Engineer: The surface this antibody Fv covers on bacterial ribonuclease Z includes a helical stretch and nearby strands and loops, with aromatic side chains among charged ones.

The target is: MKIKNKDNYVILADEYDDINDFVSFLEYQIPVKFKGQNVVLNLLDYKALTLDQLIMFMKVNTKHRATKQSFVIVTNTVNPDEIPVELVVVPTLQEGEDVVEMEEIERDLGF

The starting Fv is: VH: QVQLQESGPGLVKPSQTLSLTCSFSGFSGDTSLAEWGWIRQPSGKGLEWLAYIFPFNYKEYNPSLKSRLTISKDTSKNQVSLKITSVTAADTAVYFCARVENNALAYWGQGTLVTVSS VL: DIQMTQSTSSLSASVGDRVTITCRASQRVINSLAWYQQKPGKAVKLLIYYADKLQSGVPSRFSGSGSGTDYTLTISSLQQEDFATYFCQQDFGYLSTFGQGTKLEIK

Predicted complex (target, then binder):
Amino acid sequence: MKIKNKDNYVILADEYDDINDFVSFLEYQIPVKFKGQNVVLNLLDYKALTLDQLIMFMKVNTKHRATKQSFVIVTNTVNPDEIPVELVVVPTLQEGEDVVEMEEIERDLGF
Amino acid sequence: QVQLQESGPGLVKPSQTLSLTCSFSGFSGDTSLAEWGWIRQPSGKGLEWLAYIFPFNYKEYNPSLKSRLTISKDTSKNQVSLKITSVTAADTAVYFCARVENNALAYWGQGTLVTVSS
Amino acid sequence: DIQMTQSTSSLSASVGDRVTITCRASQRVINSLAWYQQKPGKAVKLLIYYADKLQSGVPSRFSGSGSGTDYTLTISSLQQEDFATYFCQQDFGYLSTFGQGTKLEIK
Repeated sequence: MKIKNKDNYVILADEYDDINDFVSFLEYQIPVKFKGQNVVLNLLDYKALTLDQLIMFMKVNTKHRATKQSFVIVTNTVNPDEIPVELVVVPTLQEGEDVVEMEEIERDLGF
Repeated sequence: QVQLQESGPGLVKPSQTLSLTCSFSGFSGDTSLAEWGWIRQPSGKGLEWLAYIFPFNYKEYNPSLKSRLTISKDTSKNQVSLKITSVTAADTAVYFCARVENNALAYWGQGTLVTVSS
Repeated sequence: DIQMTQSTSSLSASVGDRVTITCRASQRVINSLAWYQQKPGKAVKLLIYYADKLQSGVPSRFSGSGSGTDYTLTISSLQQEDFATYFCQQDFGYLSTFGQGTKLEIK
């Protein structure tokens, strides 16, 4: 798994080409290795990601956000109108980083 | 009574491949969902992390050594293995395997000394 | 790459002393900081995980604290069996790294 460590968040990306294994790995790793970290999940290397595949991340998303941490998914292959509101999905890494910063400000203000 | 035991060749010649095996026992639950690590310690020096193996065939390697390292596991044999290619005298160390729990090296083997010498 | 620095390589103390060993990370390592004890001829022993959680079977005189980049291991009343080398480790993100170790010796 590719990991980029930033001051306020980590950027995670898959090194292997099996999304089922990647989802299972993240469900195992995020509550252990990235506890207390805001996460940007970079799925841009999945050039044909479908809505059904995106939704596979719902369990890890919900669990991580319940710990008052950001979980932002970066992909540009799924129609935004079809994405469940529980998932924060943006089309570029820069937007993912911006969303984390905004959510940190909102948390600091008590929202 | 959890146990880990390293097994290695003791002596390896330069340019050869070092092969290490860790046998584990006494752990409860599904060990295919466990995380294992390899660490080494050169004589009189500190600890150096080498590799992790995770569930679902995920692996992480020390970047300075990544091109020479291969970690693998065989859960049917309760074993984790490490190979280091093209060894030099700088690879002389005590080698430890460990079980990872709670993002820490919870249980360690006693270590096995490997000397790289002509 | 996250470097771990234990500024003190050797520390002398007496039985009954309160001892503090420090560890500094080159960047934040939130919740991925552990402390280990190493004695000659013994397996390495985990003391503290997640910066402040005591491992099962470790005496309560050991405690961990800190956040961000600065972390400490405290032994509240030093015992004979506590003379050893202590390592911190970060395991956050891409690379696991250890501090250089702090040897705790009898004064």

Analyst: Structures and outcomes here are computed, so they are plausible guesses rather than measurements. Numbering is sequential along each chain, without an antibody scheme. Each mutant is built on and compared with the best design so far, the template.

Engineer: What does heavy-chain Tyr58 to Asn, in CDR-H2, do?

Analyst: It ranks worse. Neither it nor the start has a reliable placement on the target, so contacts cannot explain why.

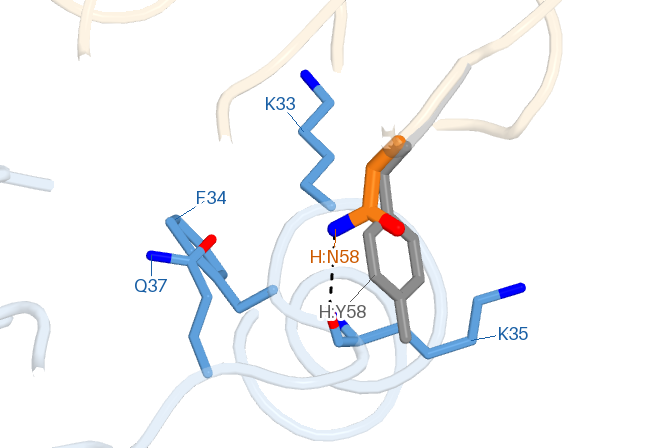
Heavy-chain Tyr58 to Asn, with the old binder laid onto the new pose, shows the old side chain gray, the new orange, and target Lys33, Phe34, Lys35 and Gln37 blue. The close-ups each come from a single predicted structure, whose polar contacts are dashed; the discussion ignores those that don't recur across predictions.

Engineer: And heavy-chain Tyr52 to Arg, in the same loop?

Analyst: Predicted binding is reduced. The placement is again too uncertain to interpret, and the start remains the template.

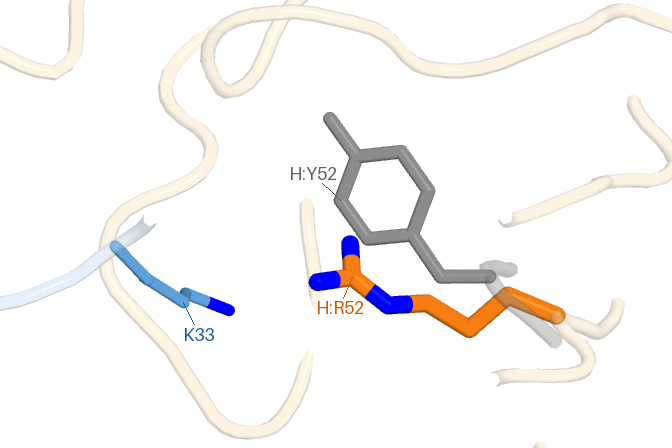
Heavy-chain Tyr52 to Arg is shown with target Lys33.

Engineer: What about heavy-chain Tyr58 to Arg with light-chain Asp91 to Asn?

Analyst: This is expected to be a stronger binder, and becomes the template. A defined pose now emerges. Heavy-chain Arg58 forms a salt bridge with target Asp14, hydrogen-bonds to the backbone of target Asp18, and lies against target Tyr16, Asp21, Phe22 and Phe25. In CDR-L3, the backbone of light-chain Asn91 hydrogen-bonds to target Lys33. Arginine plausibly suits an acidic, aromatic patch, but either mutation could contribute.

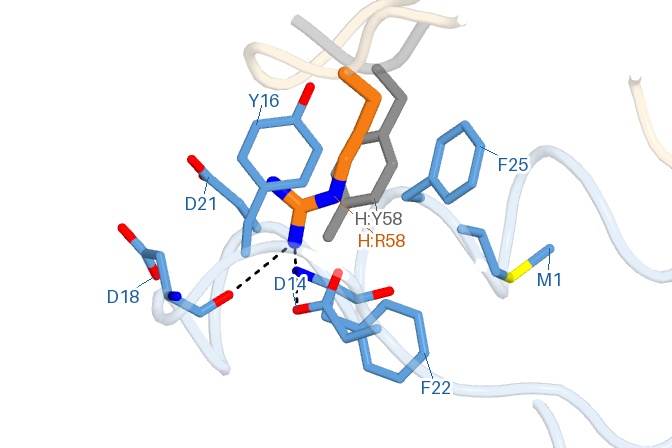
Heavy-chain Tyr58 to Arg is shown with target Asp14, Tyr16, Asp21 and Phe25.

Engineer: Heavy-chain Phe56 to Met and Arg58 to Tyr?

Analyst: The mutant ranks far worse. In the template, heavy-chain Phe56 rests on target Asp21, Ser24 and Phe25; now no dependable pose remains. Tyrosine cannot keep the arginine's salt bridge, which may be part of the cost.

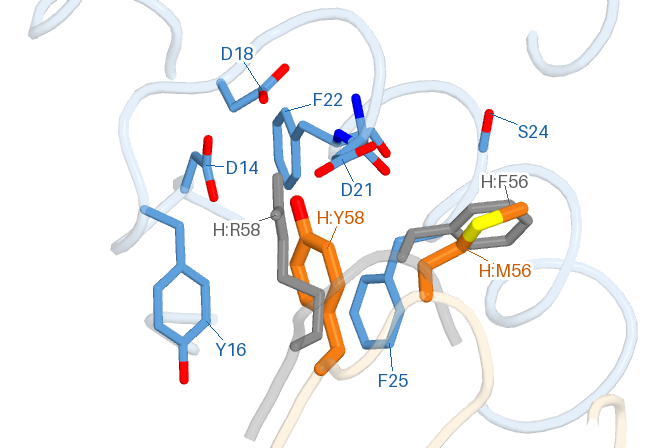
Heavy-chain Phe56 to Met and Arg58 to Tyr appear with target Asp14, Asp21, Ser24 and Phe25.

Engineer: How do heavy-chain Arg58 to Lys and Lys59 to Gln fare?

Analyst: Predicted binding is greatly reduced, and the pose becomes uncertain. Heavy-chain Lys59 bonds to target Tyr16 through its backbone, which glutamine could also do. That suggests positive charge alone cannot replace arginine's flat guanidinium group, although neither mutation is isolated.

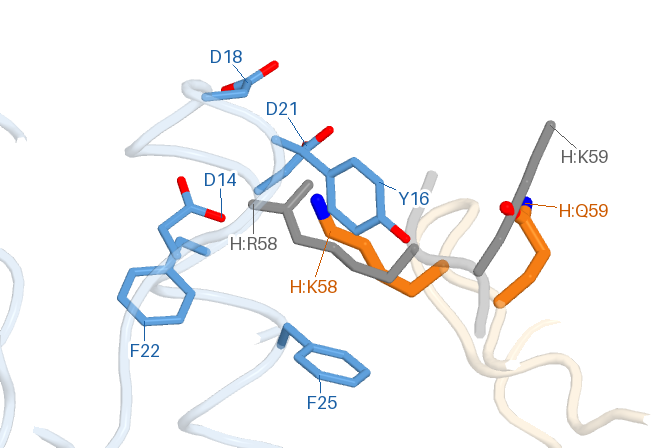
Heavy-chain Arg58 to Lys and Lys59 to Gln appear with target Asp14, Tyr16 and Asp21.

Engineer: Heavy-chain Pro55 to Ile with Arg58 to Tyr?

Analyst: The predicted effect is strongly negative, with no clear docking. Besides the arginine, this removes a proline that sits against target Tyr28 and may shape CDR-H2.

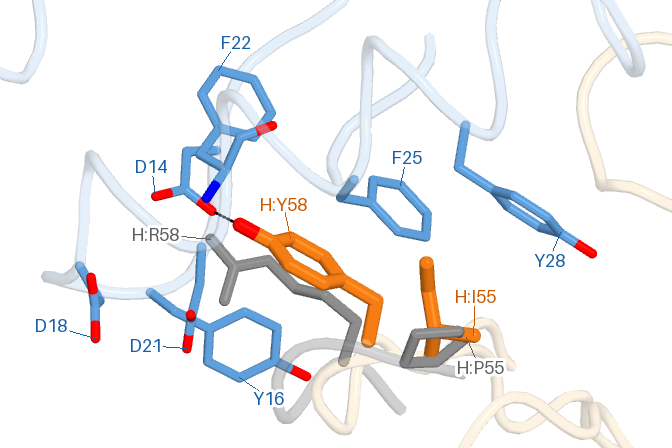
Heavy-chain Pro55 to Ile and Arg58 to Tyr appear with target Asp14, Phe25 and Tyr28.

Engineer: What of heavy-chain Phe56 to Lys and light-chain Asn91 to Ser?

Analyst: This is expected to be a much weaker binder. The phenylalanine's packing on the target helix is given up, and the asparagine whose backbone meets target Lys33 is replaced. With the new pose unresolved, contacts cannot apportion the loss.

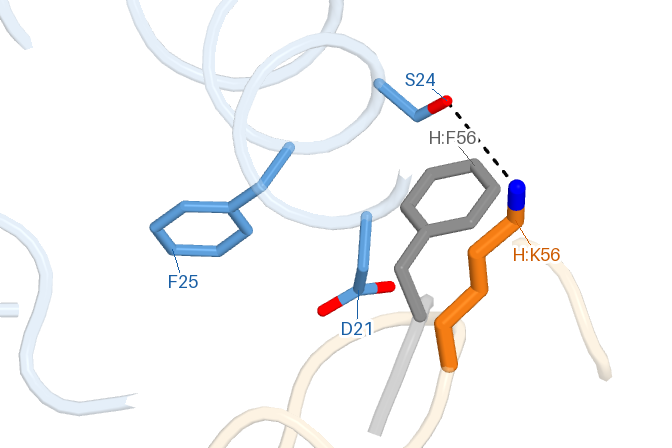
Heavy-chain Phe56 to Lys is shown with target Asp21, Ser24 and Phe25.

Engineer: Heavy-chain Arg58 to Val and light-chain Gly93 to Phe?

Analyst: It ranks far worse and cannot be placed reliably. Valine cannot pair with target Asp14. The glycine only grazes target Ile3 and Lys33, but a bulky ring there might crowd CDR-L3.

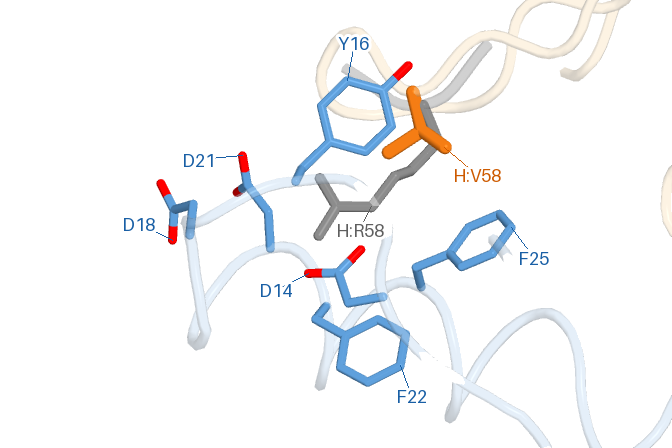
Heavy-chain Arg58 to Val is laid onto the template's pose, with target Asp14, Tyr16 and Phe25.

Engineer: And heavy-chain Glu35 to Thr, in CDR-H1, with light-chain Tyr94 to Val?

Analyst: The pair is expected to reduce affinity sharply. The glutamate hydrogen-bonds to target Tyr28, while the light-chain tyrosine bonds to target Gln29 and touches target Met1, Ile3, Phe25 and Lys33. The shorter replacements probably lack that reach, and no settled pose results.

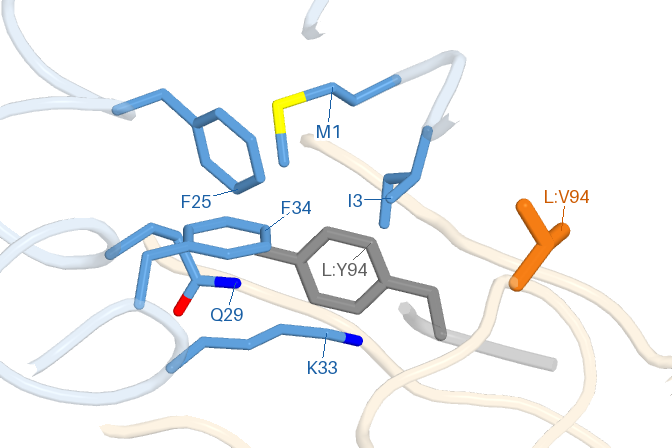
Light-chain Tyr94 to Val is shown with target Met1, Ile3, Phe25, Gln29 and Lys33.

Engineer: Heavy-chain Phe56 to Lys with light-chain Ser32 to Asn?

Analyst: Predicted binding is greatly improved, and both mutations enter the template. In CDR-L1, serine hardly reaches target Lys33, whereas the longer asparagine hydrogen-bonds to its backbone. Heavy-chain Lys56 loses the ring's packing and just brushes target Ser24. Elsewhere, heavy-chain Glu35 and Phe54 settle against target Tyr28, and heavy-chain Arg58 gains a salt bridge to target Asp21, though heavy-chain Asn103 loses its bond to target Lys33. Since heavy-chain Lys56 also appears in a much poorer mutant, the light-chain mutations likely account for the difference between them.

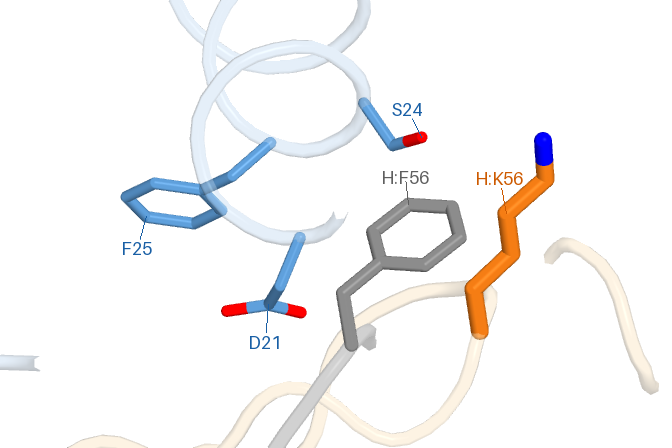
Heavy-chain Phe56 to Lys is shown with target Asp21, Ser24 and Phe25.

Engineer: What follows from heavy-chain Glu60 to Met and light-chain Gly93 to Pro?

Analyst: The mutant ranks far worse, and its placement is doubtful. Methionine removes a like charge near target Glu15, but also the side chain that bonds to the backbone of target Met1. Proline may separately distort CDR-L3.

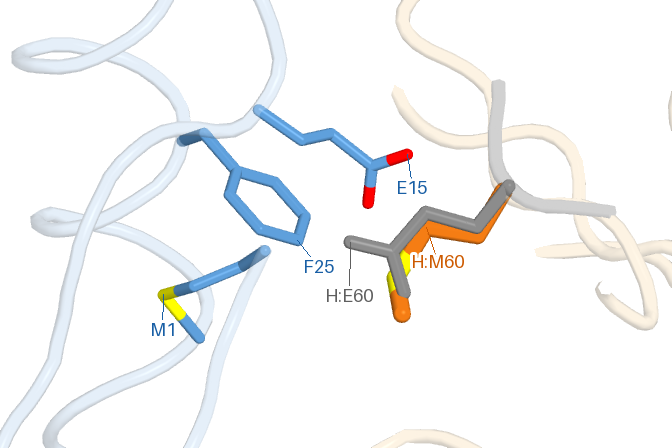
Heavy-chain Glu60 to Met is laid onto the template's pose, with target Met1, Glu15 and Phe25.

Engineer: Heavy-chain Phe54 to Ser and Asn103 to Asp?

Analyst: The predicted effect is strongly negative, leaving no trustworthy pose. Serine cannot match the ring's packing against target Phe25 and Tyr28, and aspartate puts a charge where CDR-H3 meets the hydrophobic target Val32. Either could be costly.

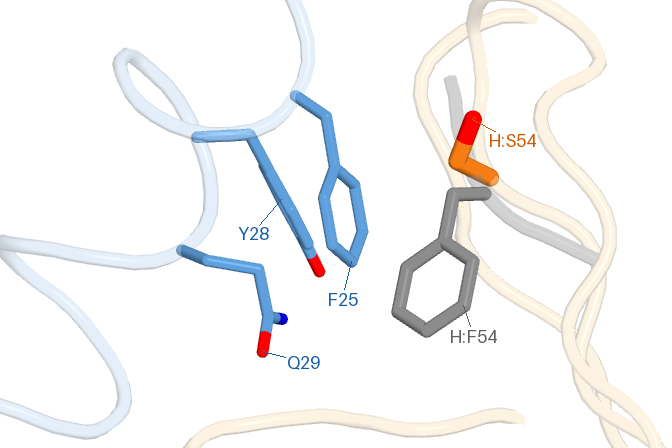
Heavy-chain Phe54 to Ser is laid onto the template's pose, with target Phe25, Tyr28 and Gln29.

Engineer: And light-chain Tyr94 to Thr?

Analyst: It is expected to enhance affinity, and is carried forward. In the current template, the tyrosine lies against target Met1 and Glu15, bonding to the latter. Threonine instead hydrogen-bonds to the backbone of target Met1 and Ile3. This mutation stands alone, and suggests that a short hydroxyl side chain fits the target's N-terminus better than a large ring.

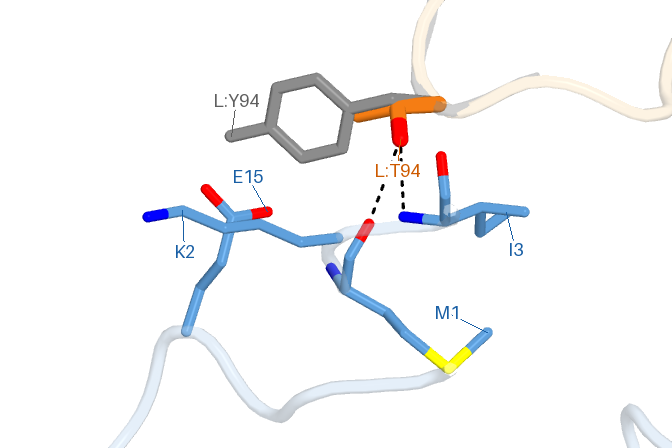
Light-chain Tyr94 to Thr is shown with target Met1, Lys2, Ile3 and Glu15.

Engineer: Heavy-chain Lys59 to Ile and Asn103 to Val?

Analyst: Predicted binding is reduced. Isoleucine keeps the backbone bond to target Tyr16, valine touches target Lys33 as well as Val32, and light-chain Phe92 gains a backbone bond to target Lys33. These contacts do not explain the decline.

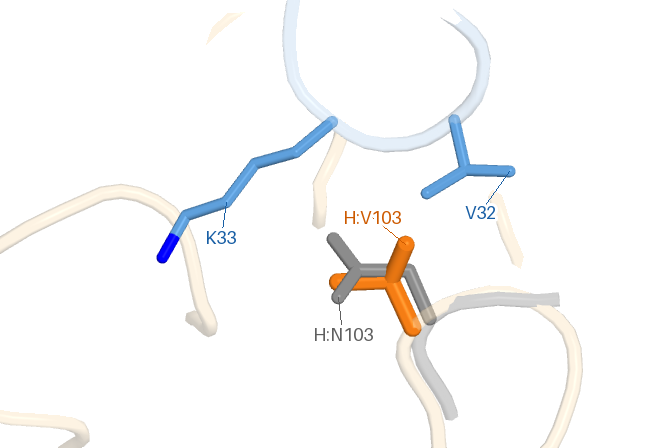
Heavy-chain Asn103 to Val is shown with target Val32 and Lys33.

Engineer: How about heavy-chain Arg58 to Ile with light-chain Phe92 to Gln?

Analyst: This is expected to be a weaker binder. Isoleucine retains contact with target Phe25 but loses the salt bridges to target Asp14 and Asp21. Glutamine trades packing against target Val10 and Phe34 for hydrogen bonds to target Asn5 and Gln37. Light-chain Arg28 also lets go of the backbone of target Lys6. New contacts with target Lys33 apparently do not compensate.

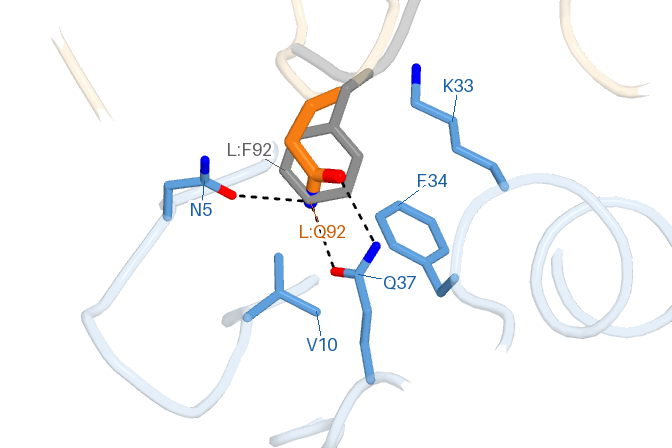
Light-chain Phe92 to Gln is shown with target Asn5, Val10, Phe34 and Gln37.

Engineer: Light-chain Arg28 to Ser and Asn32 to Asp?

Analyst: It ranks far worse, without a convincing pose. The arginine hydrogen-bonds to target Asn5 and Gln37 and to the backbone of target Lys6, Asp7 and Tyr9, a network serine is unlikely to span. Aspartate also lacks the amide that probably donates the bond to the backbone of target Lys33.

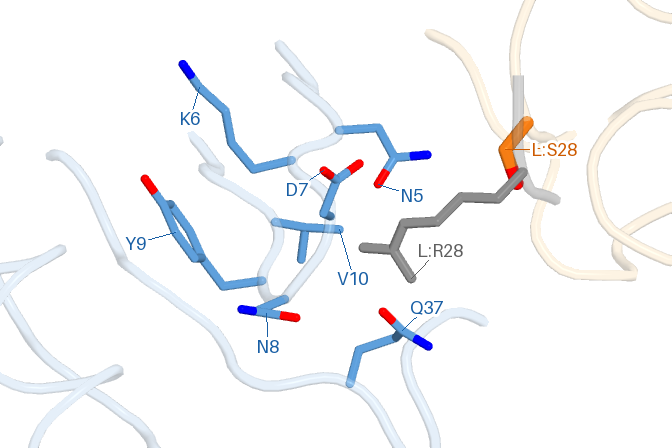
Light-chain Arg28 to Ser is shown with target Asn5, Lys6, Asp7, Tyr9 and Gln37.

Engineer: Light-chain Ile30 to Ser and Phe92 to Leu?

Analyst: Predicted binding is essentially unchanged, so the template stays. Serine keeps isoleucine's contact with target Gln37 and adds a hydrogen bond. Leucine holds target Phe34 but loses target Asn5 and Val10. Packing against target Lys33 passes from light-chain Asn32 to heavy-chain Asn103. Gains and losses may cancel.

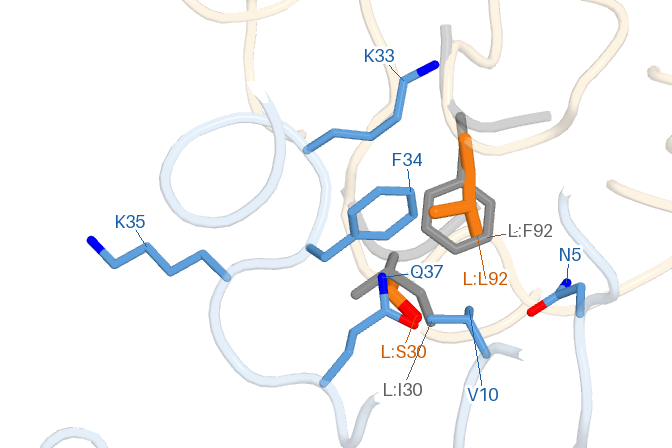
Light-chain Ile30 to Ser and Phe92 to Leu appear with target Asn5, Val10, Phe34 and Gln37.

Engineer: Which design is best overall?

Analyst: The one carrying heavy-chain Lys56 and Arg58 with light-chain Asn32, Asn91 and Thr94. It ranks far better than the start, and its interface is confidently predicted.

Its sequence is: VH: QVQLQESGPGLVKPSQTLSLTCSFSGFSGDTSLAEWGWIRQPSGKGLEWLAYIFPKNRKEYNPSLKSRLTISKDTSKNQVSLKITSVTAADTAVYFCARVENNALAYWGQGTLVTVSS VL: DIQMTQSTSSLSASVGDRVTITCRASQRVINNLAWYQQKPGKAVKLLIYYADKLQSGVPSRFSGSGSGTDYTLTISSLQQEDFATYFCQQNFGTLSTFGQGTKLEIK

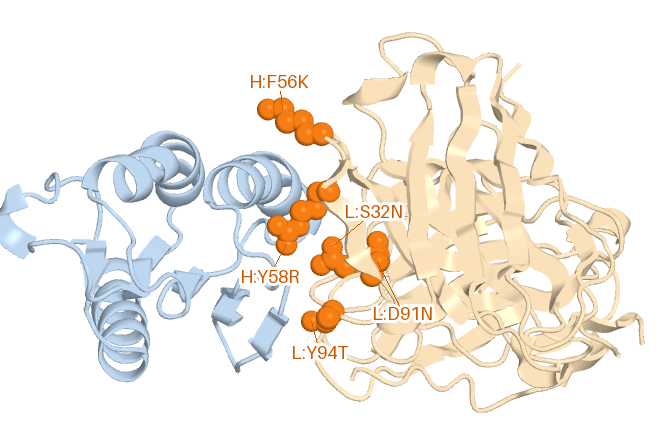
The whole complex shows the target pale blue, the binder pale orange, and side chains differing from the start as orange spheres.

Engineer: What does this target want from a binder?

Analyst: The predictions favor heavy-chain Arg58 facing target Asp14 and Asp21. Around target Tyr28, they favor the ring of heavy-chain Phe54, the packing of heavy-chain Pro55 and the hydrogen bond from heavy-chain Glu35. They also favor polar side chains that reach the target's backbone: light-chain Arg28, Asn32 and Thr94, and heavy-chain Glu60. Light-chain position 92 seems to suit a hydrophobic residue against target Phe34.

They disfavor mutants that replace either arginine, shrink heavy-chain Phe54, or put phenylalanine or proline in place of light-chain Gly93. Most of these preferences are inferred from paired mutations; among the gains, only light-chain Thr94 is isolated.